Substitutions in a minibinder designed against a DUF6189 family protein

The target is a DUF6189 family protein from Actinomycetes, possibly a single domain of it.

Target sequence: MEIRELAELTGRVIDRVVPRLEARGSAARYAESIRGANRAGEWQIALESLVGVLADEGIAVTADDHRDLTRLFDHFARSRSADVRSRAELGRSDLDKVVVS

Starting binder sequence: KSLKDKLKELRELLKSGKFSRDYIVYILDDIAEDRPDLEDVVDEIEDELDELFEEFMEKYPFFDEKSFKEHRKKLAKVLLKHIKKLIKKGEK

Backbone model:
């Protein structure tokens, strides 16, 4: 996955999904942190935070969003960085718990 | 894209002050993929970045732009320490 595609896909997923957190009182407090991380180019932090909240709060995503999130974590899982790979595996574990509707 | 171009991009990110850990690791992974002889240098850099990031996340479990600005300064020091070694080895 090229860097422009990584940045653009991350941004699209966040724009489609973060409003679902904002609709939930207990989850809404994470929205600014997720958007802030994405604006800073910290895509993995943003995506990890997003899927963690989705799983914890039982917030559903579309099949398309789930597929796009899977592609993003698969990208991070191929990094040479052990930390990036380890965090990607945790993010994929959280993603497996996310409700698809 | 040549190694020279990838290293130029890395330097430009450092100068801009608008770099992220994800972008830096992306470039480093890409360098190692194209030039296997640079894998050891890339891995050394990434191990130091991983240590810095683990320390940062322990202090700041939620993203905050102000605290991340401090982290970026530490990232820049690690990259500056190693970028000369990458250039020297990459030229051979």
């Amino acid at each position: 996955m090229e860097i422009r595609e990584l940045a653009e896909l991350t941004g699209r997923v966040i724009d489609r999904v973060v409003p679902r957190l904002e609709a939930r009182g207990s989850a809404a407090r994470y929205a600014e942190s997720i958007r802030g991380a994405n604006r800073a180019g910290e895509w993995q932090i943003a995506l990890e935070s997003l899927v963690g909240v989705l799983a914890d709060e039982g917030i559903a995503v579309t099949a398309d969003d789930h597929r796009d999130l899977t592609r993003l974590f698969d990208h991070f899982a191929r990094s040479r960085s052990a930390d990036v790979r380890s965090r990607a595996e945790l993010g994929r574990s959280d993603l497996d718990k996310v409700v698809v509707s | 894209k040549s190694l020279k171009d990838k290293l130029k991009e890395l330097r430009e990110l450092l100068k801009s002050g608008k770099f992220s850990r994800d972008y830096i690791v992306y470039i480093l992974d890409d360098i190692a993929e194209d030039r296997p002889d640079l894998e050891d240098v890339v891995d050394e850099i990434e191990d130091e970045l991983d240590e810095l990031f683990e320390e940062f996340m322990e202090k700041y479990p939620f993203f905050d732009e102000k605290s991340f600005k401090e982290h970026r300064k530490k990232l820049a020091k690690v990259l500056l320490k190693h970028i000369k070694k990458l250039i020297k080895k990459g030229e051979k």

All structures and effects described here are computed, and none rests on a binding measurement.

The first variant carries Asp22→Glu and Ala32→Met, both in helix 2 of the binder. In the starting design, which serves as the initial reference, Asp22 packs against target Glu42 and Trp43 and hydrogen-bonds to the backbone of Trp43 and Gln44, while Ala32 touches target Arg80. The pair is predicted to destabilize the complex severely. No reliable binding pose emerges, so the new contacts are unknown. Either longer side chain might crowd the interface, but this variant cannot separate them.

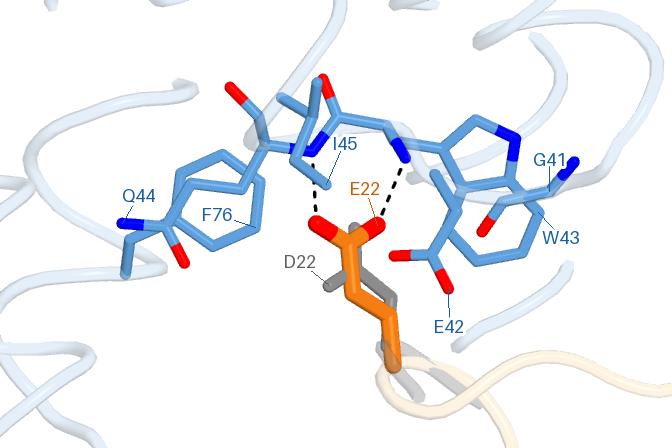
Asp22→Glu near target Glu42, Trp43 and Gln44, with the old side chain in gray, the new one in orange and target residues in blue. Each close-up shows one of several predicted models, with close polar atoms joined by dashes; the text goes by what most predictions agree on, which may be fewer bonds.

Phe62→Leu alters a binder loop residue that rests on target Tyr30. This variant is a poorer predicted binder than the reference. Leucine still reaches Tyr30 and also touches Ser33, but an aliphatic side chain probably makes a weaker partner for the tyrosine ring than a broad aromatic one.

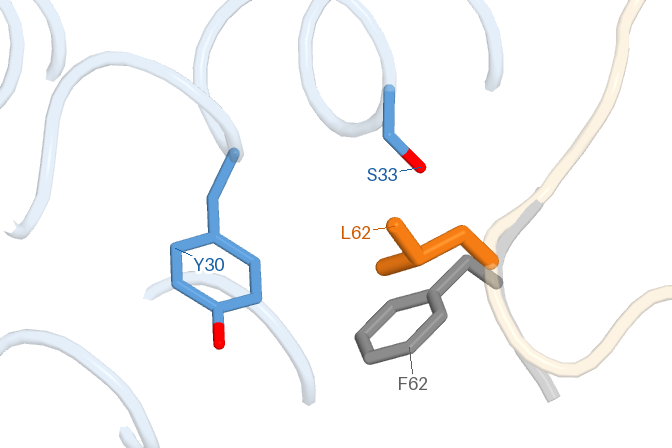
Phe62→Leu with target Tyr30 and Ser33.

Arg21→Val, in binder helix 2, replaces a residue that forms a salt bridge with target Asp83, lies near the like-charged Arg87 and hydrogen-bonds through its backbone to Glu42. The result is a much poorer predicted binder. Valine keeps the backbone bond and packs on Glu42, but the salt bridge is gone. That loss need not be the cause, since a nonpolar, β-branched residue may itself sit badly at the start of a helix beside an acidic target group.

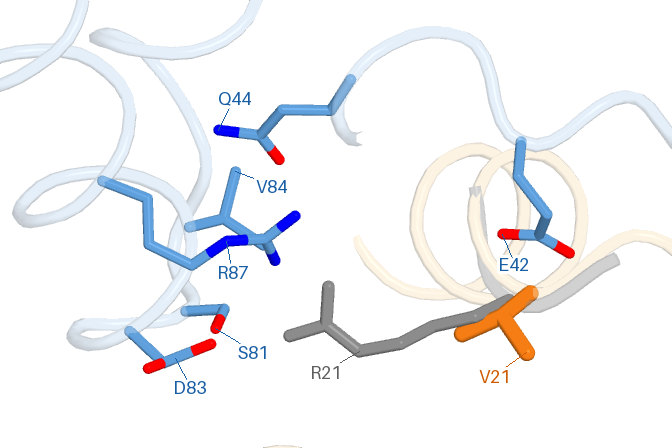
Arg21→Val with target Glu42, Asp83 and Arg87.

Asp29→Glu lengthens a helix 2 side chain that lies against target Ser79 and Arg80, hydrogen-bonding to the serine and to the arginine backbone. The substitution is predicted to destabilize the complex strongly. Glutamate makes the same contacts, although binder Glu46 loses its hydrogen bond to the backbone of target Ser81. The contacts do not fully explain the penalty; the extra methylene may force a strained fit against this target loop.

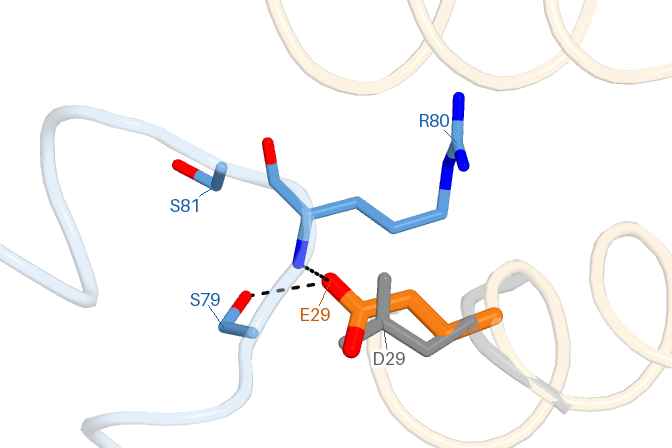
Asp29→Glu with target Ser79, Arg80 and Ser81.

In binder helix 3, Asp43→Gly removes a side chain that forms a salt bridge with target Arg80. This variant is a far poorer predicted binder. Glycine makes no lasting contact with the target, and the bond from binder Glu46 to target Ser81 again disappears. Losing the charge pair and placing a flexible residue within a helix probably both contribute.

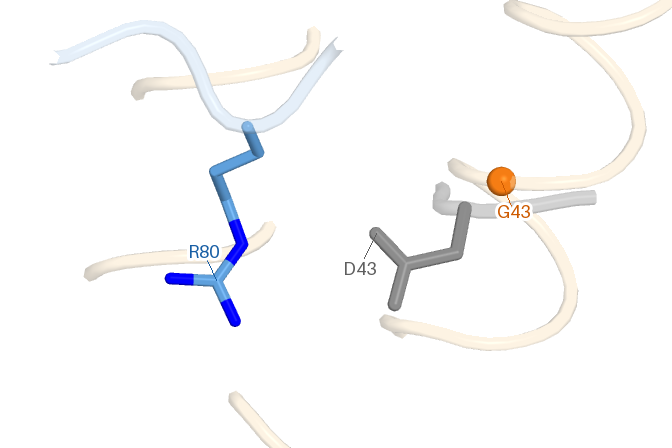
Asp43→Gly with target Arg80.

Another variant combines Asp29→Glu with Glu46→Arg. In the reference, binder Asp29 engages target Ser79 and Arg80, and Glu46, in helix 3, bonds to the backbone of target Ser81. The combination is predicted to be strongly destabilizing, and it yields no dependable pose. An arginine near target Arg80 could be repelled, but Asp29→Glu is already very costly alone, so the effect of Arg46 remains unknown.

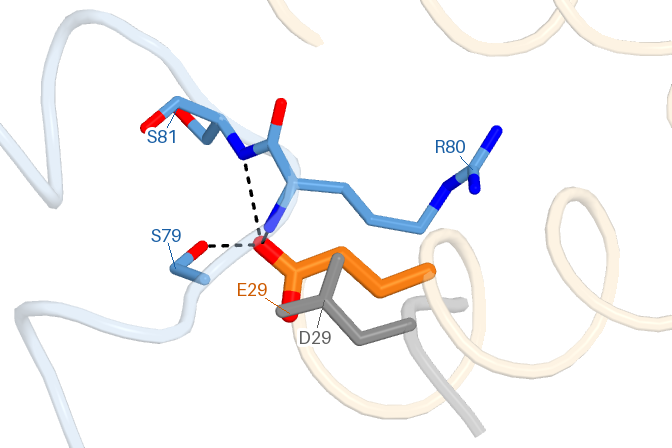
Asp29→Glu, from the double variant, with target Ser79, Arg80 and Ser81.

Glu46→Leu exchanges the same helix 3 carboxylate, with its hydrogen bond to the target Ser81 backbone, for a nonpolar side chain. The variant is a better predicted binder and becomes the reference. Leucine packs against target Arg80 and Ser81, and binder Asp50 gains a hydrogen bond to the backbone of target Ala82. Covering this loop with a hydrophobic group appears to be worth more than the original bond, perhaps because it avoids the cost of stripping water from a charge.

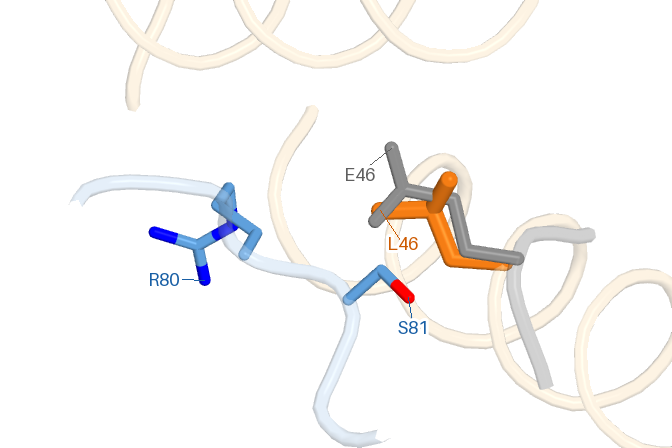
Glu46→Leu with target Arg80 and Ser81.

Asp50→Asn and Phe68→Trp are then made together on the Leu46 reference. Asp50, in helix 3, hydrogen-bonds to target Ser81 and the backbone of Ala82 and Asp83, despite sharing the charge of Asp83. Phe68, in helix 4, packs on target Glu42 and Ile45. Together the substitutions are predicted to destabilize the complex. Asn50 still touches Asp83 but loses the hydrogen bonds, while Trp68 bonds to Glu42 and leaves Ile45. New contacts elsewhere, including one from binder Arg21 to target Gln44, do not compensate. A carboxylate may be the better acceptor for the backbone amides near position 50, although this variant alone cannot assign the loss.

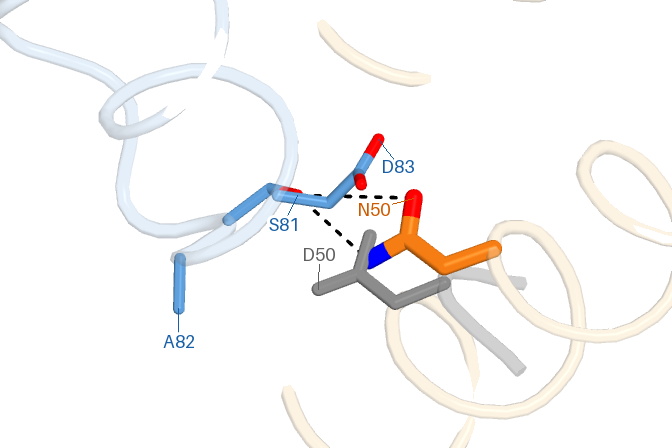
Asp50→Asn with target Ser81, Ala82 and Asp83.

Glu58→Lys reverses a charge in binder helix 3, at a position with no persistent target contact. Predicted binding is essentially unchanged, and the reference is retained. Lysine does not engage the target either, which probably explains the tolerance.

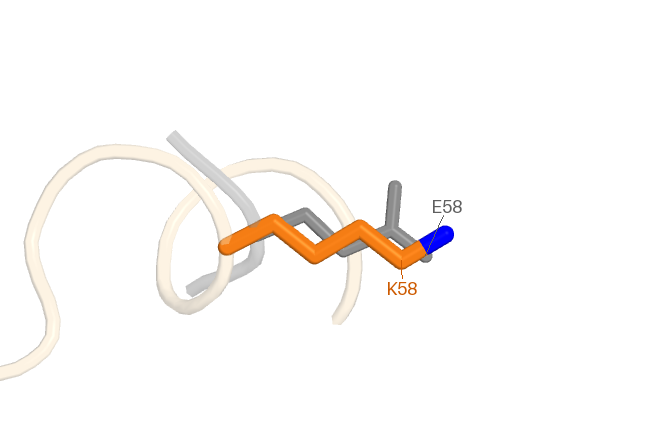
Glu58→Lys, with no target residue near enough to be drawn.

Phe68→Trp is also examined alone, enlarging the helix 4 ring that lies on target Glu42 and Ile45. The variant is a comparable predicted binder and is not carried forward. Tryptophan keeps both packing partners and adds a hydrogen bond to Glu42, with no evident net benefit. Its neutrality suggests that the earlier double variant suffers from Asp50→Asn, either by itself or in combination with the larger ring.

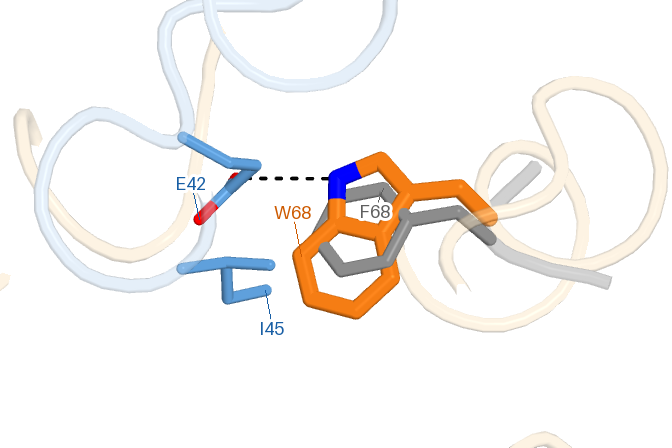
Phe68→Trp with target Glu42 and Ile45.

Arg21→His returns to the helix 2 residue that pairs with target Asp83 and bonds through its backbone to Glu42. The substitution is predicted to leave the complex about as stable as before, so Arg21 stays. Histidine preserves the backbone bond and gives up both the salt bridge and the close approach to target Arg87. Elsewhere, binder Phe63 gains contact with target Ile45, and binder Asp50 loses its bond to target Ala82. The salt bridge thus seems dispensable, and the valine penalty more likely reflects branching or lack of polarity.

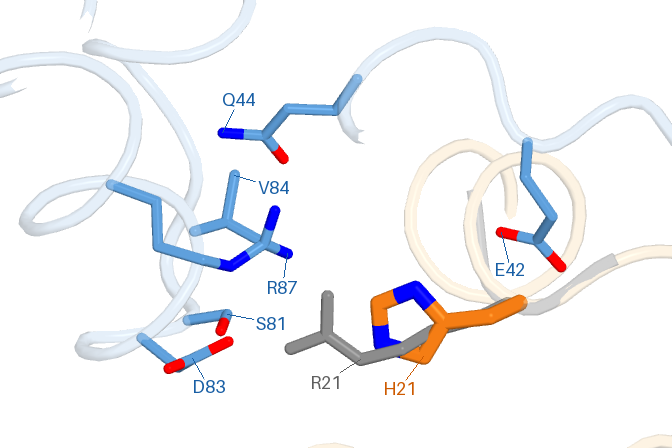
Arg21→His with target Glu42, Asp83 and Arg87.

Asp22→Glu, now without a partner substitution, extends the helix 2 side chain that bonds to the backbone of target Trp43 and Gln44 beside the like-charged Glu42. This is a much poorer predicted binder. Glutamate nevertheless keeps those contacts, packs on Gln44 and reaches the Ile45 backbone, and binder Tyr26 gains a hydrogen bond to target Glu2. The contacts therefore do not account for the outcome. One possibility is that the shorter aspartate caps the start of this target helix with less strain. The substitution could also be enough to explain the first variant's result.

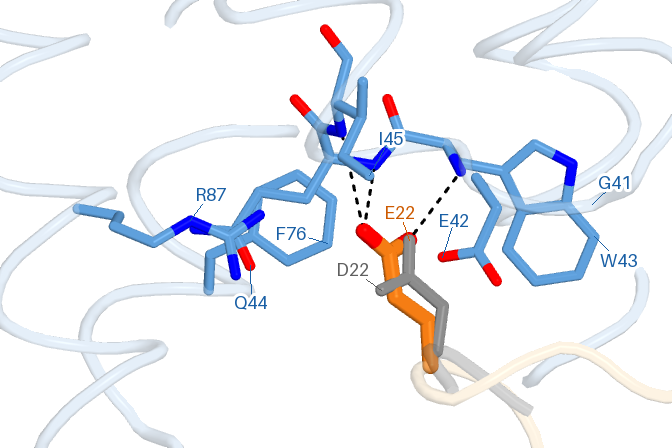
Asp22→Glu alone, with target Glu42, Trp43, Gln44 and Ile45.

Ser20→Val and Arg21→Pro alter the entry to binder helix 2. Ser20, in the preceding loop, hydrogen-bonds to the backbone of target Gly41 and packs on Gly41 and Glu42; Arg21 bonds to Glu42 and pairs with Asp83. The two are predicted to destabilize the complex greatly. Val20 touches only Gly41, Pro21 rests on Gly41 and Glu42, and neither makes a hydrogen bond to the target. Binder Asp50 also loses its bonds to the target Ala82 and Asp83 backbone. Valine lacks a hydroxyl and proline lacks a backbone NH, so the loss of either donor may be responsible.

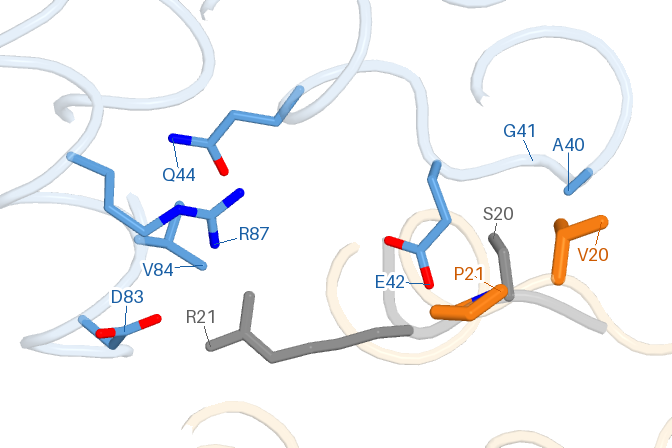
Ser20→Val and Arg21→Pro with target Gly41, Glu42 and Asp83.

Phe63→His and Phe68→Leu change two aromatic residues of the binder. Phe63, in a loop, lies over target Gly36, Ala37 and Ala40, and Phe68, in helix 4, over Glu42 and Ile45. The variant is a poorer predicted binder. His63 leaves its patch and touches Ile45, while Leu68 retains only Glu42. The small target residues offer a shallow nonpolar surface that large hydrophobic rings probably cover best, although the share of each substitution is unresolved.

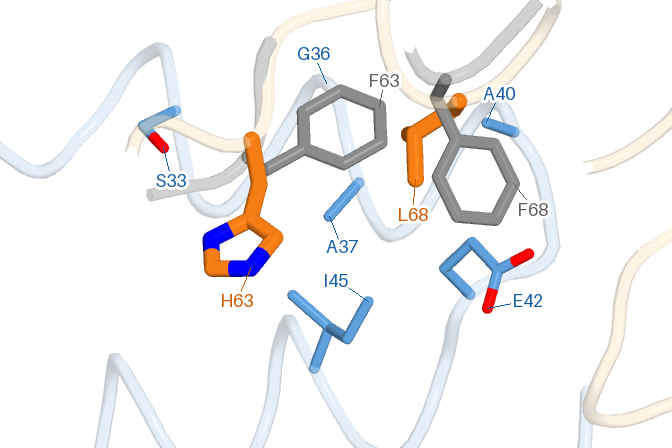
Phe63→His and Phe68→Leu with target Gly36, Ala37, Ala40, Glu42 and Ile45.

Leu46→Ala shortens the helix 3 side chain that packs on target Arg80 and Ser81. Marked destabilization of the complex is predicted. Alanine only grazes Ser81, and the bond from binder Asp50 to target Ala82 is lost; added contacts at binder Phe63 and Glu65 do not make up the difference. Taken with the glutamate and leucine results, this suggests that position 46 needs enough bulk to reach the target loop, and that removing the charge is not sufficient.

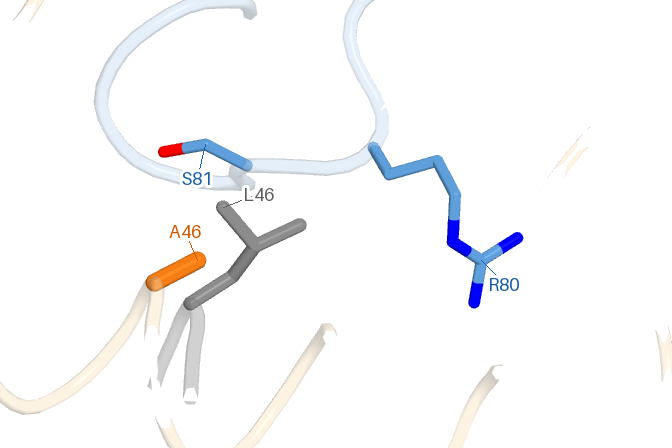
Leu46→Ala with target Arg80 and Ser81.

Tyr23→Lys and Met57→Arg introduce positive charges into binder helices 2 and 3. Tyr23 packs on target Ile3, whereas Met57 has no stable target contact in the current reference. The pair is predicted to stabilize the complex, and this variant becomes the reference. Lys23 packs on Ile3 and Trp43. Arg57 forms a salt bridge with target Asp83 and lies against Arg87 despite their like charges, while binder Arg21 is no longer close to Arg87. Binder Phe53, Phe62 and Phe63 also extend their packing. The new salt bridge and the lysine's contact with the tryptophan ring are both plausible contributors, but neither is tested alone.

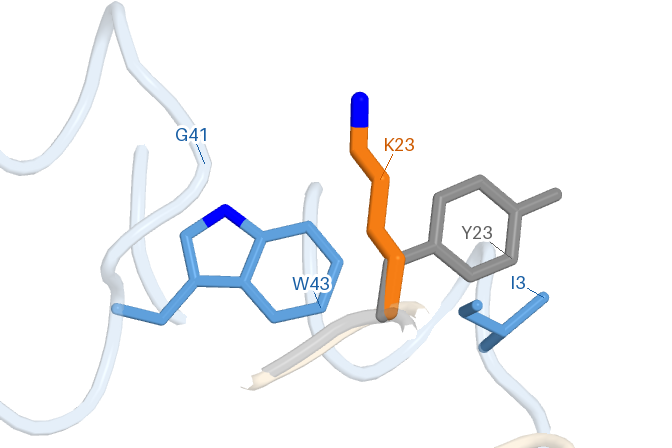
Tyr23→Lys with target Ile3, Gly41 and Trp43.

On this reference, Ser20→Leu is paired with Arg57→Gly. The loop serine bonds to the backbone of target Gly41, and the helix 3 arginine pairs with target Asp83 and packs on Arg87. The outcome is a far poorer predicted binder. Leu20 makes only glancing contact with Ala40, Gly41 and Glu42, Gly57 has no lasting partner, and binder Phe53, Phe62 and Phe68 each lose some packing. Both substitutions remove a polar anchor, and glycine may also weaken the helix, so neither can be singled out.

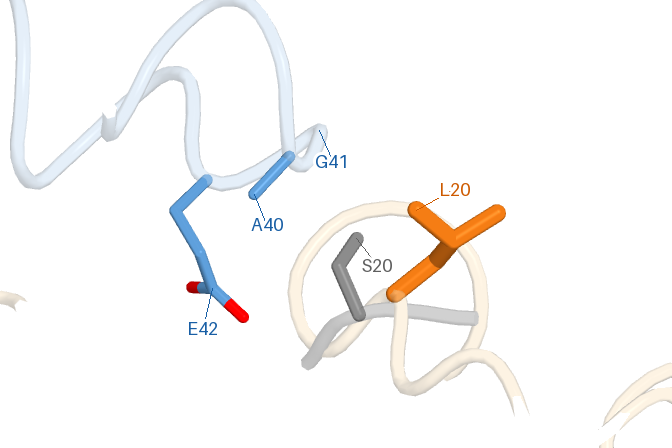
Ser20→Leu with target Ala40, Gly41 and Glu42.

The best design overall carries Tyr23→Lys, Glu46→Leu and Met57→Arg. It is a better predicted binder than the starting design, and its interface is modelled with confidence.

Final binder sequence: KSLKDKLKELRELLKSGKFSRDKIVYILDDIAEDRPDLEDVVDEILDELDELFEEFREKYPFFDEKSFKEHRKKLAKVLLKHIKKLIKKGEK

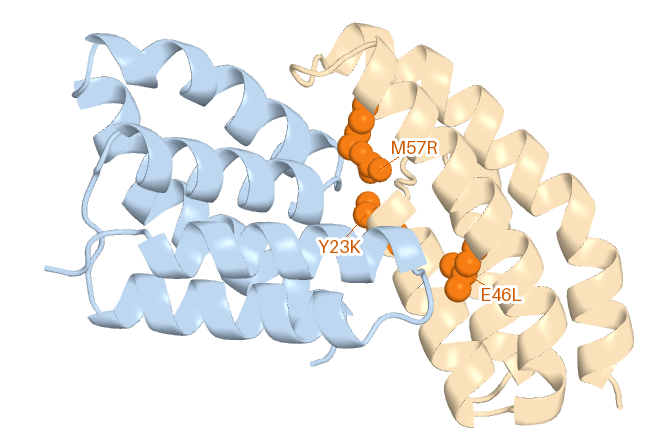
The final complex, with the target in pale blue, the binder in pale orange and side chains that differ from the start as orange spheres.

For this target, the predictions favor short polar side chains directed at exposed backbone. Around target Gly41 to Gln44, these are binder Asp22 and probably Ser20, with an arginine or histidine between them that keeps its backbone bond to Glu42. Around target Ser79 to Asp83, they are binder Asp29 and probably Asp50, accompanied by an acidic residue at binder position 43 to pair with Arg80 and a leucine-sized nonpolar residue at 46.

The predictions also favor aromatic binder residues over target Tyr30 to Ile45: phenylalanine at 62, probably phenylalanine at 63, and phenylalanine or tryptophan at 68. Lys23 and Arg57 are favored as a pair, while position 58 tolerates either charge. Substitutions predicted to be worth avoiding include glutamate at 22 or 29, valine at 21, glycine at 43, alanine at 46 and leucine at 62. Variants with a nonpolar residue at 20 also fare poorly, though always alongside a second substitution.